# Shaping an antibody around a loop of a DUF2283 protein

A glycine sits in the middle of the loop this antibody grips, between a cysteine and a leucine, offering only its backbone to a partner. The target is a DUF2283 domain-containing protein from Candidatus Collierbacteria, possibly just one domain of it. All structures here are computed rather than measured, so read every effect on binding as a prediction.

Target: MVYKPLIIQYSNGKELIIKPDTVSGEILYSPENDHELHYARITTGSNGEVSVDTLCGLDVGDFTQGLFFETIEDGINRLLSRCSYCFMD

Starting Fv: VH: EVQLQQSGPVLVKPGASVKISCKASGYTFTKYYLHWVRQSNGKSLEWIGRIKPKKGSTSYKHNFKDKASLTVDKSSSTAYMELHSLTSEDSAVYYCARGINDYWGQGTTLTVSS VL: QAVVTQESALTTSPGETVTLTCRSSTGAETRFQFINWVQEKPDHLFTGLIAGTSKRFPGVPARFSGSLIGDKAALTITGAQTEDEAIYFCALIPIRPRVFGGGTKLTVL

Here is the predicted structure of the unmutated complex.
Amino acid sequence: MVYKPLIIQYSNGKELIIKPDTVSGEILYSPENDHELHYARITTGSNGEVSVDTLCGLDVGDFTQGLFFETIEDGINRLLSRCSYCFMD
Amino acid sequence: EVQLQQSGPVLVKPGASVKISCKASGYTFTKYYLHWVRQSNGKSLEWIGRIKPKKGSTSYKHNFKDKASLTVDKSSSTAYMELHSLTSEDSAVYYCARGINDYWGQGTTLTVSS
Amino acid sequence: QAVVTQESALTTSPGETVTLTCRSSTGAETRFQFINWVQEKPDHLFTGLIAGTSKRFPGVPARFSGSLIGDKAALTITGAQTEDEAIYFCALIPIRPRVFGGGTKLTVL
């Protein structure tokens, strides 16, 4: 069975396409009700499994209830603060 | 201060089961997932699996799927790992850690001896 | 399944710069993973050092830095100290399944 690519829509309407059985590049994500912007990666399995793993190790819950951002500015414009772990400098 | 406090050392016979606890404090228990790692032979680390506390969802390394069972009790901020059908190859130090690996439990020594 | 490879042992001296490396043996692109570094000191004391390839956890001394060098993750200790004698593990996240490297024993003489 061949699984379809995962399509992620950014907050600005643009799309990110993630092939099955792969790991995405670094993406920006805010889980529902978290109020912070995080770095994350999406893993897609060959069997259609999807996981979202934040750099800070969140339990993100249902990832489909959160928002993906193309840029940090897009997240700041949504009044998100930067996660202190993800944005350590 | 974040702490992960594990239960004490365990000595059991082959074929037994054991349940190791990991009590979290100093942070919101459901914010981060926890994972379990064992250290055999004094050096190598083996990832066992992780648990997401909000709904108790788990993921295991394939060779541990029938060996380990991960659960949480949100009311006590405690994670548990039950190990089944123990053999001498399961003797190791077992750790819980937050998903980002910033804080680790102190380890629980498991000795399986006939 | 992916295997994460590290030097088994390195020796340095106080004040010297030493670099530890970490890479997937299956050819998976290291740059597509979050790379975490963990220090193990005596009595099974594990402490996180680096997340996200280069981001130090709070309280980690500035002499520790993380980077990518080609297809490898690197942990550099600039001006090693005797208390840095430890075993250093890397983890590549998200890798499937998640794995640690074999650990590098750093000796500081």

Numbering is sequential along each chain. Antibody residues are marked heavy or light; all others belong to the target.

The glycine is G57, in a loop running from L55 to D62. Initially, heavy CDR-H1 and CDR-H2 hold G57 through D59, while CDR-H3 touches L55, C56 and the helical Y85. The light chain reaches the strand residues A40, R41 and D53, as well as L55, Y85, C86 and M88. Each mutant is compared with the working design, the best one so far.

## 1. Heavy K31G

The heavy K31G mutant's affinity probably sinks far below that of the working design. In CDR-H1, heavy K31 rests against L58 and makes a backbone hydrogen bond with D59. With glycine, no reliable binding pose emerges. Glycine could make the same bond, so the likely costs are lost side-chain contact and a floppier loop. The lysine stays.

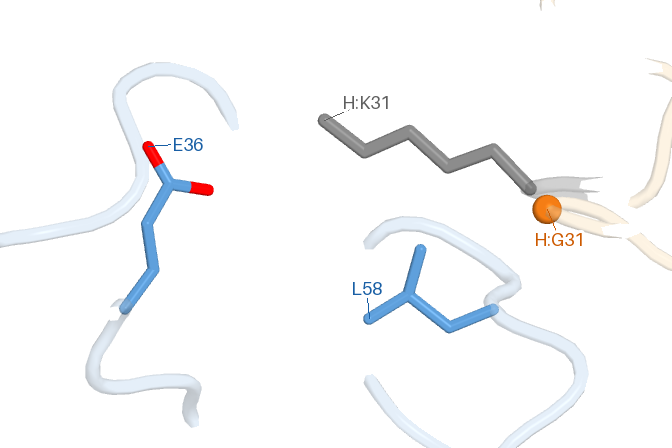
Heavy K31G beside target E36 and L58, with the old side chain gray, the new one orange and target residues blue. These views use one predicted model apiece and draw its polar contacts as dashes; some don't hold up in repeat predictions, and the text doesn't count them.

## 2. Heavy I100P

With heavy I100P, predicted binding holds steady. The CDR-H3 isoleucine touches L55, C56 and Y85, whereas proline reaches only Y85. A compact nonpolar contact with that ring may be enough here. Without a gain, the isoleucine stays.

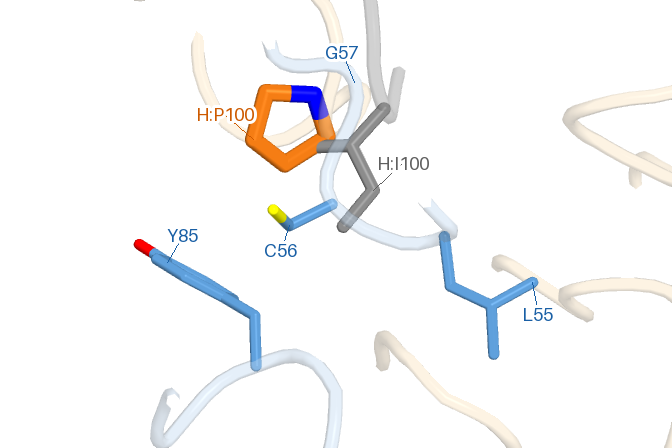
Heavy I100P with target L55, C56, G57 and Y85.

## 3. Light F32G

The binding outlook for light F32G is likely neutral. In CDR-L1, light F32 has a backbone hydrogen bond to R41, and glycine keeps no lasting contact. The position seems to contribute little in this pose, and the mutation is set aside.

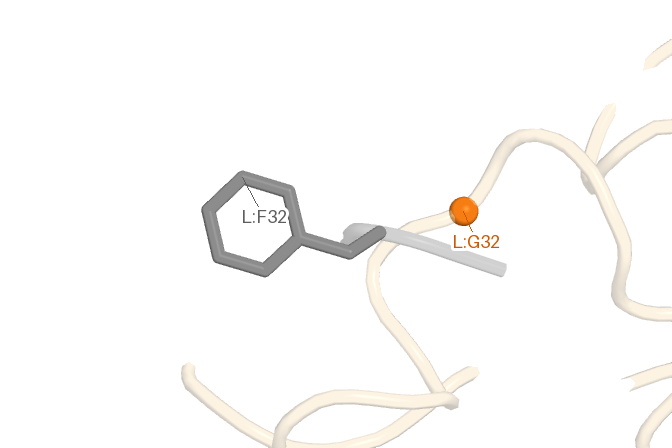
Light F32G, with the old binder overlaid on the new pose and no target residue close enough to draw.

## 4. Heavy P53V

When heavy P53V is modeled, the complex is strongly destabilized. The CDR-H2 proline lies against D59, and the valine mutant finds no convincing pose. Proline restricts the backbone, so it may hold heavy K52 and heavy K54 in position around D59. It is retained.

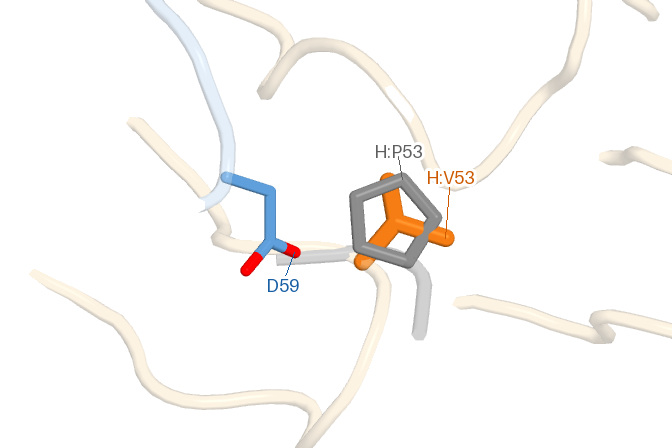
Heavy P53V next to target D59.

## 5. Heavy G99L

For heavy G99L, predicted affinity declines. This CDR-H3 glycine only grazes G57, and with leucine the complex cannot be modeled with confidence. A faint contact need not mean spare room: glycine may be what lets the two loops approach so closely. Leucine is dropped.

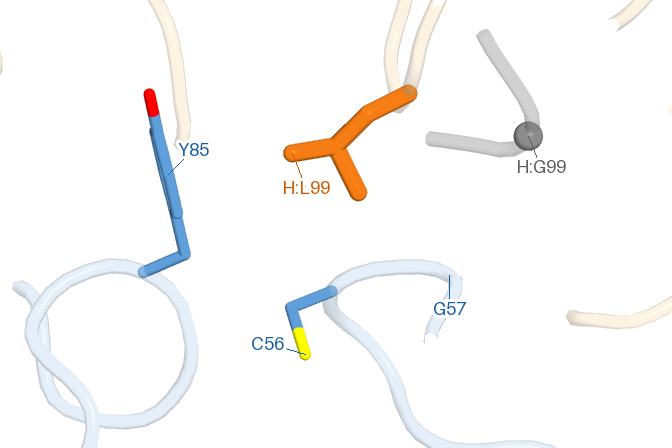
Heavy G99L with target C56, G57 and Y85.

## 6. Heavy Y33S

In silico, heavy Y33S should leave affinity about unchanged. The CDR-H1 tyrosine leans on G57 and bonds to it backbone to backbone. Serine preserves that bond and trades the packing for another hydrogen bond to the G57 backbone. The ring appears dispensable, but the working design stays as it is.

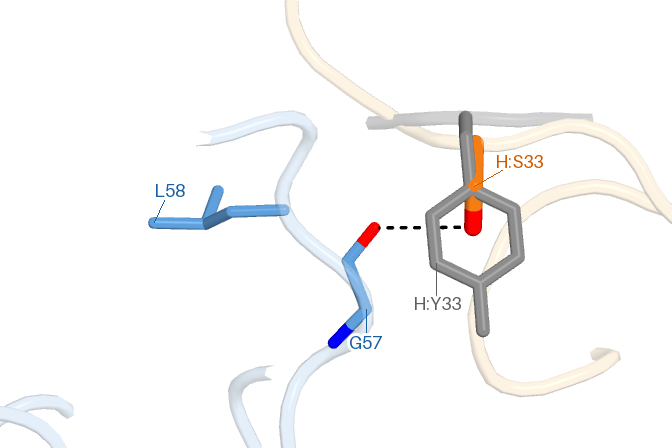
Heavy Y33S near target G57 and L58.

## 7. Heavy Y33K

The heavy Y33K mutant's affinity probably rises above that of the working design. Lysine keeps the backbone bond with G57, lies against L58 and forms a salt bridge with D53. Heavy K31 also gains a salt bridge with E36. Since serine is merely tolerated, the benefit plausibly comes from lysine's reach and positive charge. This mutant becomes the working design.

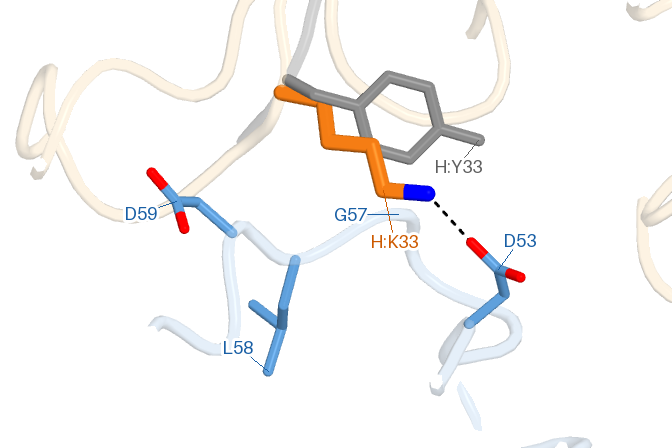
Heavy Y33K with target D53, G57, L58 and D59.

## 8. Heavy Y32M

With heavy Y32M, predicted binding deteriorates. The CDR-H1 tyrosine contacts C56 and L58, while methionine contacts G57 and L58. Light F32 and light P94 pick up contacts with R41, but the heavy K31 salt bridge to E36 and a hydrogen bond from heavy R98 to Y85 disappear. A rigid ring may brace this region better than a flexible chain. Tyrosine stays.

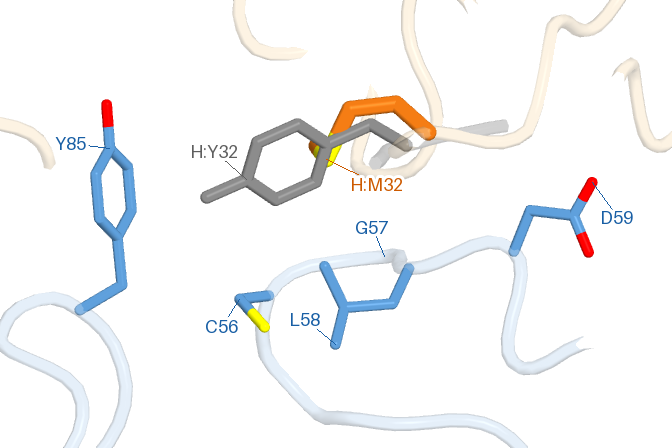
Heavy Y32M with target C56, G57, L58, D59 and Y85.

## 9. Light P94L

The binding outlook for light P94L is likely neutral. The CDR-L3 proline now touches D53, and leucine touches both D53 and R41. Extra hydrocarbon beside two charged residues apparently earns little, and leucine is not adopted.

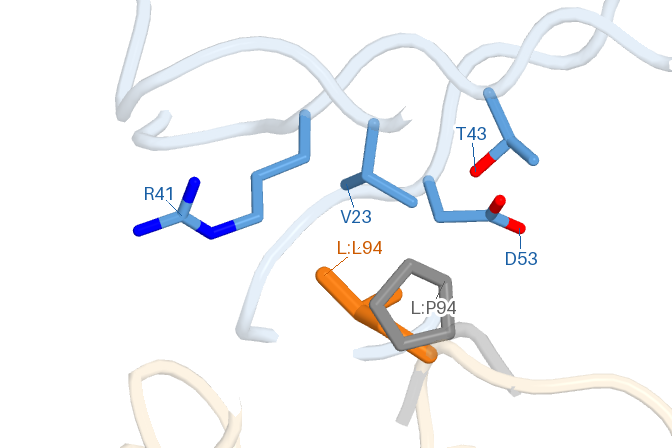
Light P94L with target V23, R41, T43 and D53.

## 10. Light R96E

When light R96E is modeled, the complex is stabilized. The CDR-L3 arginine has a salt bridge with D53, whereas glutamate makes no persistent target contact. The pose shifts, and light R31 now lies against E26 and Y39, forming a salt bridge with E26. Meanwhile, heavy Y32 loses C56, heavy R98 loses its bond to Y85, and light K55 loses L55.

Contacts at the mutated position do not explain the gain. Releasing one salt bridge may allow a better overall fit. The mutation joins heavy Y33K in the working design.

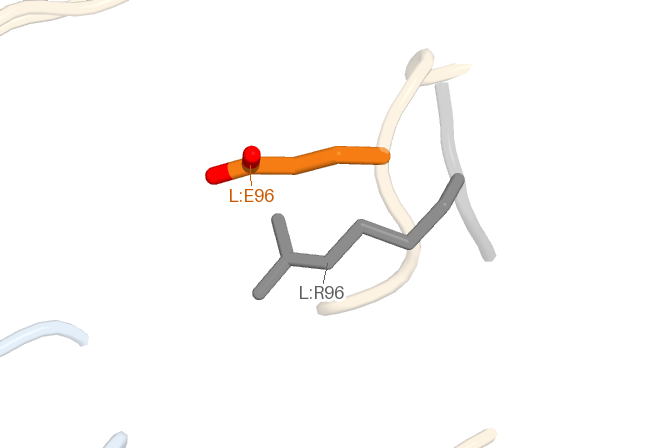
Light R96E, with the old binder overlaid on the new pose and no target residue close enough to draw.

## 11. Heavy G99I

For heavy G99I, predicted affinity declines. In the shifted pose, the glycine brushes C56 and G57, while isoleucine holds no steady contact. Its branched side chain may distort CDR-H3 or hinder its approach. Glycine stays.

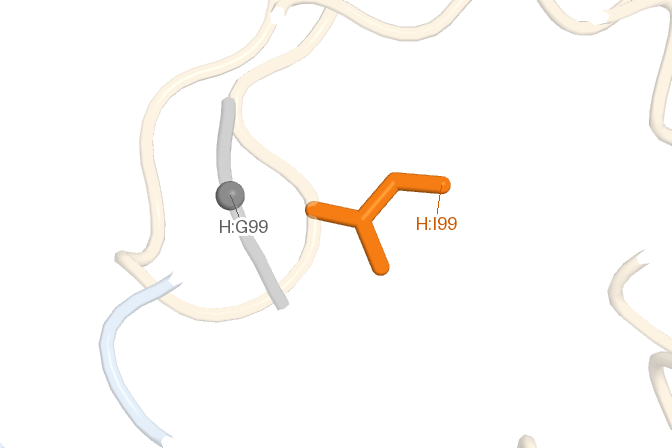
Heavy G99I, with the old binder overlaid on the new pose and no target residue close enough to draw.

## 12. Heavy G99Q

In silico, heavy G99Q should lower affinity. Glutamine replaces the faint glycine contacts with a hydrogen bond to the L55 backbone. However, heavy I100 loses C56, light R31 loses its packing against E26, and light F57 loses Y85. Making room for the new bond seems to cost more than it returns, so the mutation is discarded.

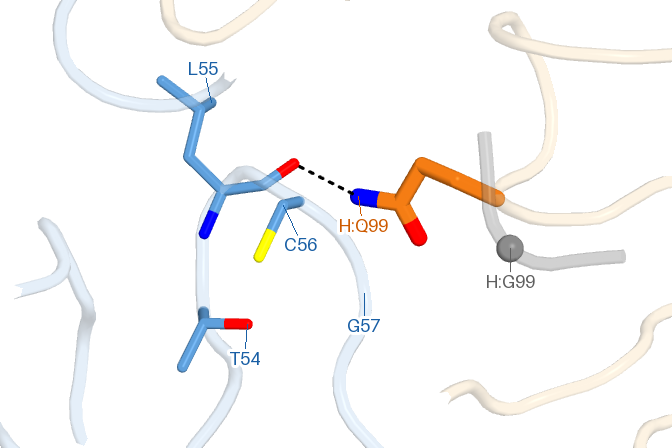
Heavy G99Q with target T54, L55, C56 and G57.

## 13. Light S54K

The light S54K mutant's affinity probably stays level with the working design. Neither serine nor lysine engages the target consistently from this CDR-L2 position. A charge without a steady partner would be expected to add little, and serine remains.

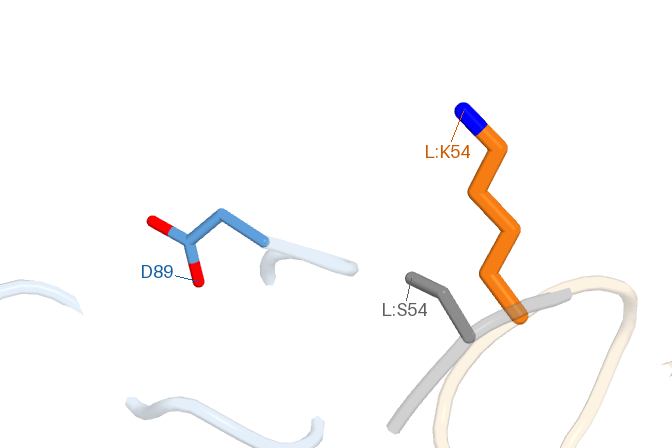
Light S54K near target D89.

## 14. Heavy G99N

With heavy G99N, predicted binding deteriorates. Asparagine bonds to the C56 backbone and presses against G57, both of which glycine only skims. Yet it falls short, as leucine, isoleucine and glutamine do. Polar and nonpolar replacements alike lose ground, suggesting a need for glycine's small size or backbone freedom. The working design is unchanged.

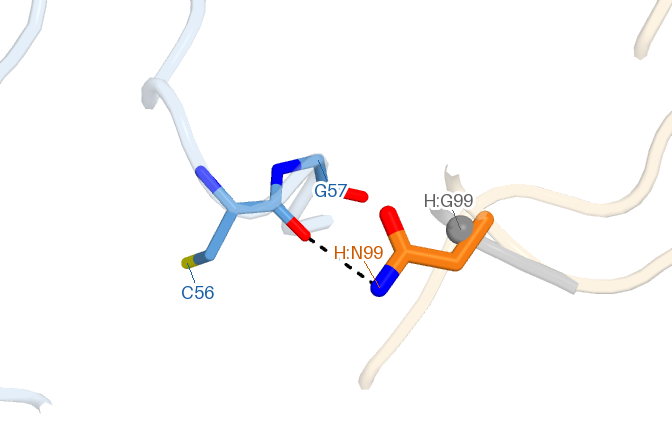
Heavy G99N with target C56 and G57.

## 15. Light P94H

The binding outlook for light P94H is likely positive. Proline now makes only glancing contact with L55. Histidine sits against L55, hydrogen bonds to its backbone, and adds a backbone hydrogen bond with R41. Light R31 gains a backbone bond to E26, although light F34 loses L55.

A ring that can both pack and hydrogen bond may suit this spot better than leucine, though that mutant belongs to the earlier pose. Histidine is carried forward.

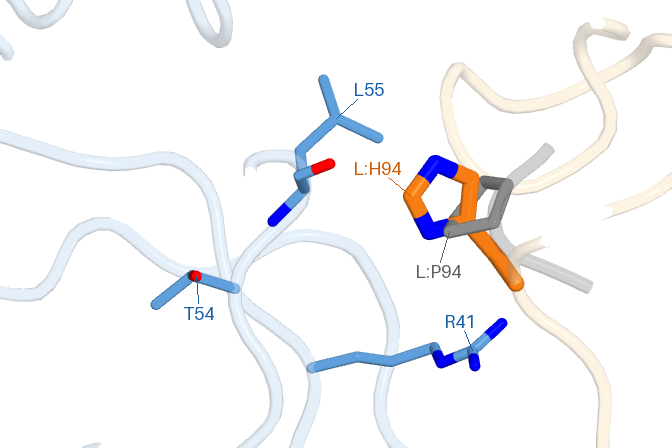
Light P94H with target R41, T54 and L55.

## 16. Light F32Y

When light F32Y is modeled, the complex is destabilized. The phenylalanine now nestles among E26, A40, R41, T54 and L55. Tyrosine keeps none of these contacts steadily, and light R31 loses its backbone bond to E26 and its hold on Y39. The added hydroxyl probably does not fit this snug site.

Glycine is tolerated here in the starting pose, before the ring has these neighbors, so a position's importance can apparently change with the pose. Phenylalanine stays.

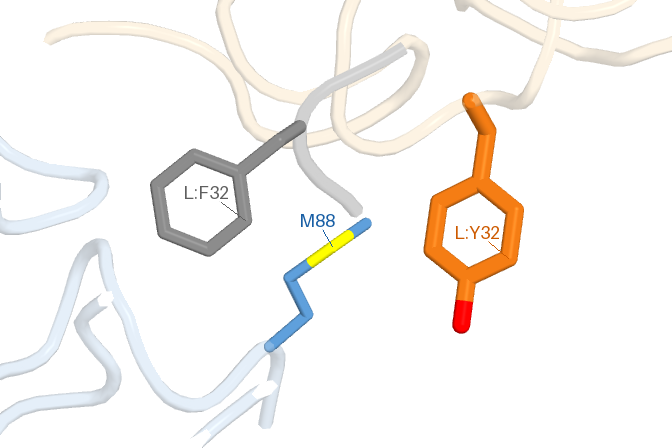
Light F32Y near target M88, with the old binder overlaid on the new pose.

## What this target wants

The best design combines heavy Y33K, light R96E and light P94H. It is predicted to bind far better than the starting Fv, and its interface is modeled with confidence.

Final Fv: VH: EVQLQQSGPVLVKPGASVKISCKASGYTFTKYKLHWVRQSNGKSLEWIGRIKPKKGSTSYKHNFKDKASLTVDKSSSTAYMELHSLTSEDSAVYYCARGINDYWGQGTTLTVSS VL: QAVVTQESALTTSPGETVTLTCRSSTGAETRFQFINWVQEKPDHLFTGLIAGTSKRFPGVPARFSGSLIGDKAALTITGAQTEDEAIYFCALIHIEPRVFGGGTKLTVL

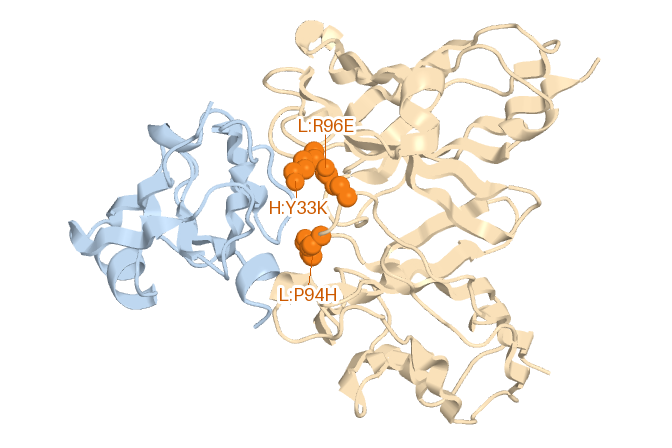
The final complex, with the target pale blue, the binder pale orange and side chains that differ from the start as orange spheres.

The predictions favor a heavy chain that follows the G57–D59 loop closely. Heavy K31 and heavy K33 bond to its backbone and, with the ring of heavy Y32, cover L58. Heavy P53 and heavy K54 hold D59, while positive charges at heavy K33 and heavy K52 meet D53. Nonpolar surfaces at heavy I100 and light F57 cover Y85.

On the light chain, the models favor R31 against target E26 and Y39, an unsubstituted ring at light 32, and a hydrogen-bonding histidine at light 94 beside target R41 and L55. Glutamate is preferred over arginine at light 96, apparently through its effect on the pose.

The predictions argue against a side chain at heavy 99, glycine at heavy 31, methionine at heavy 32, valine at heavy 53 and tyrosine at light 32. They favor added contacts only where these leave the fit of the neighboring loops largely intact or improve it.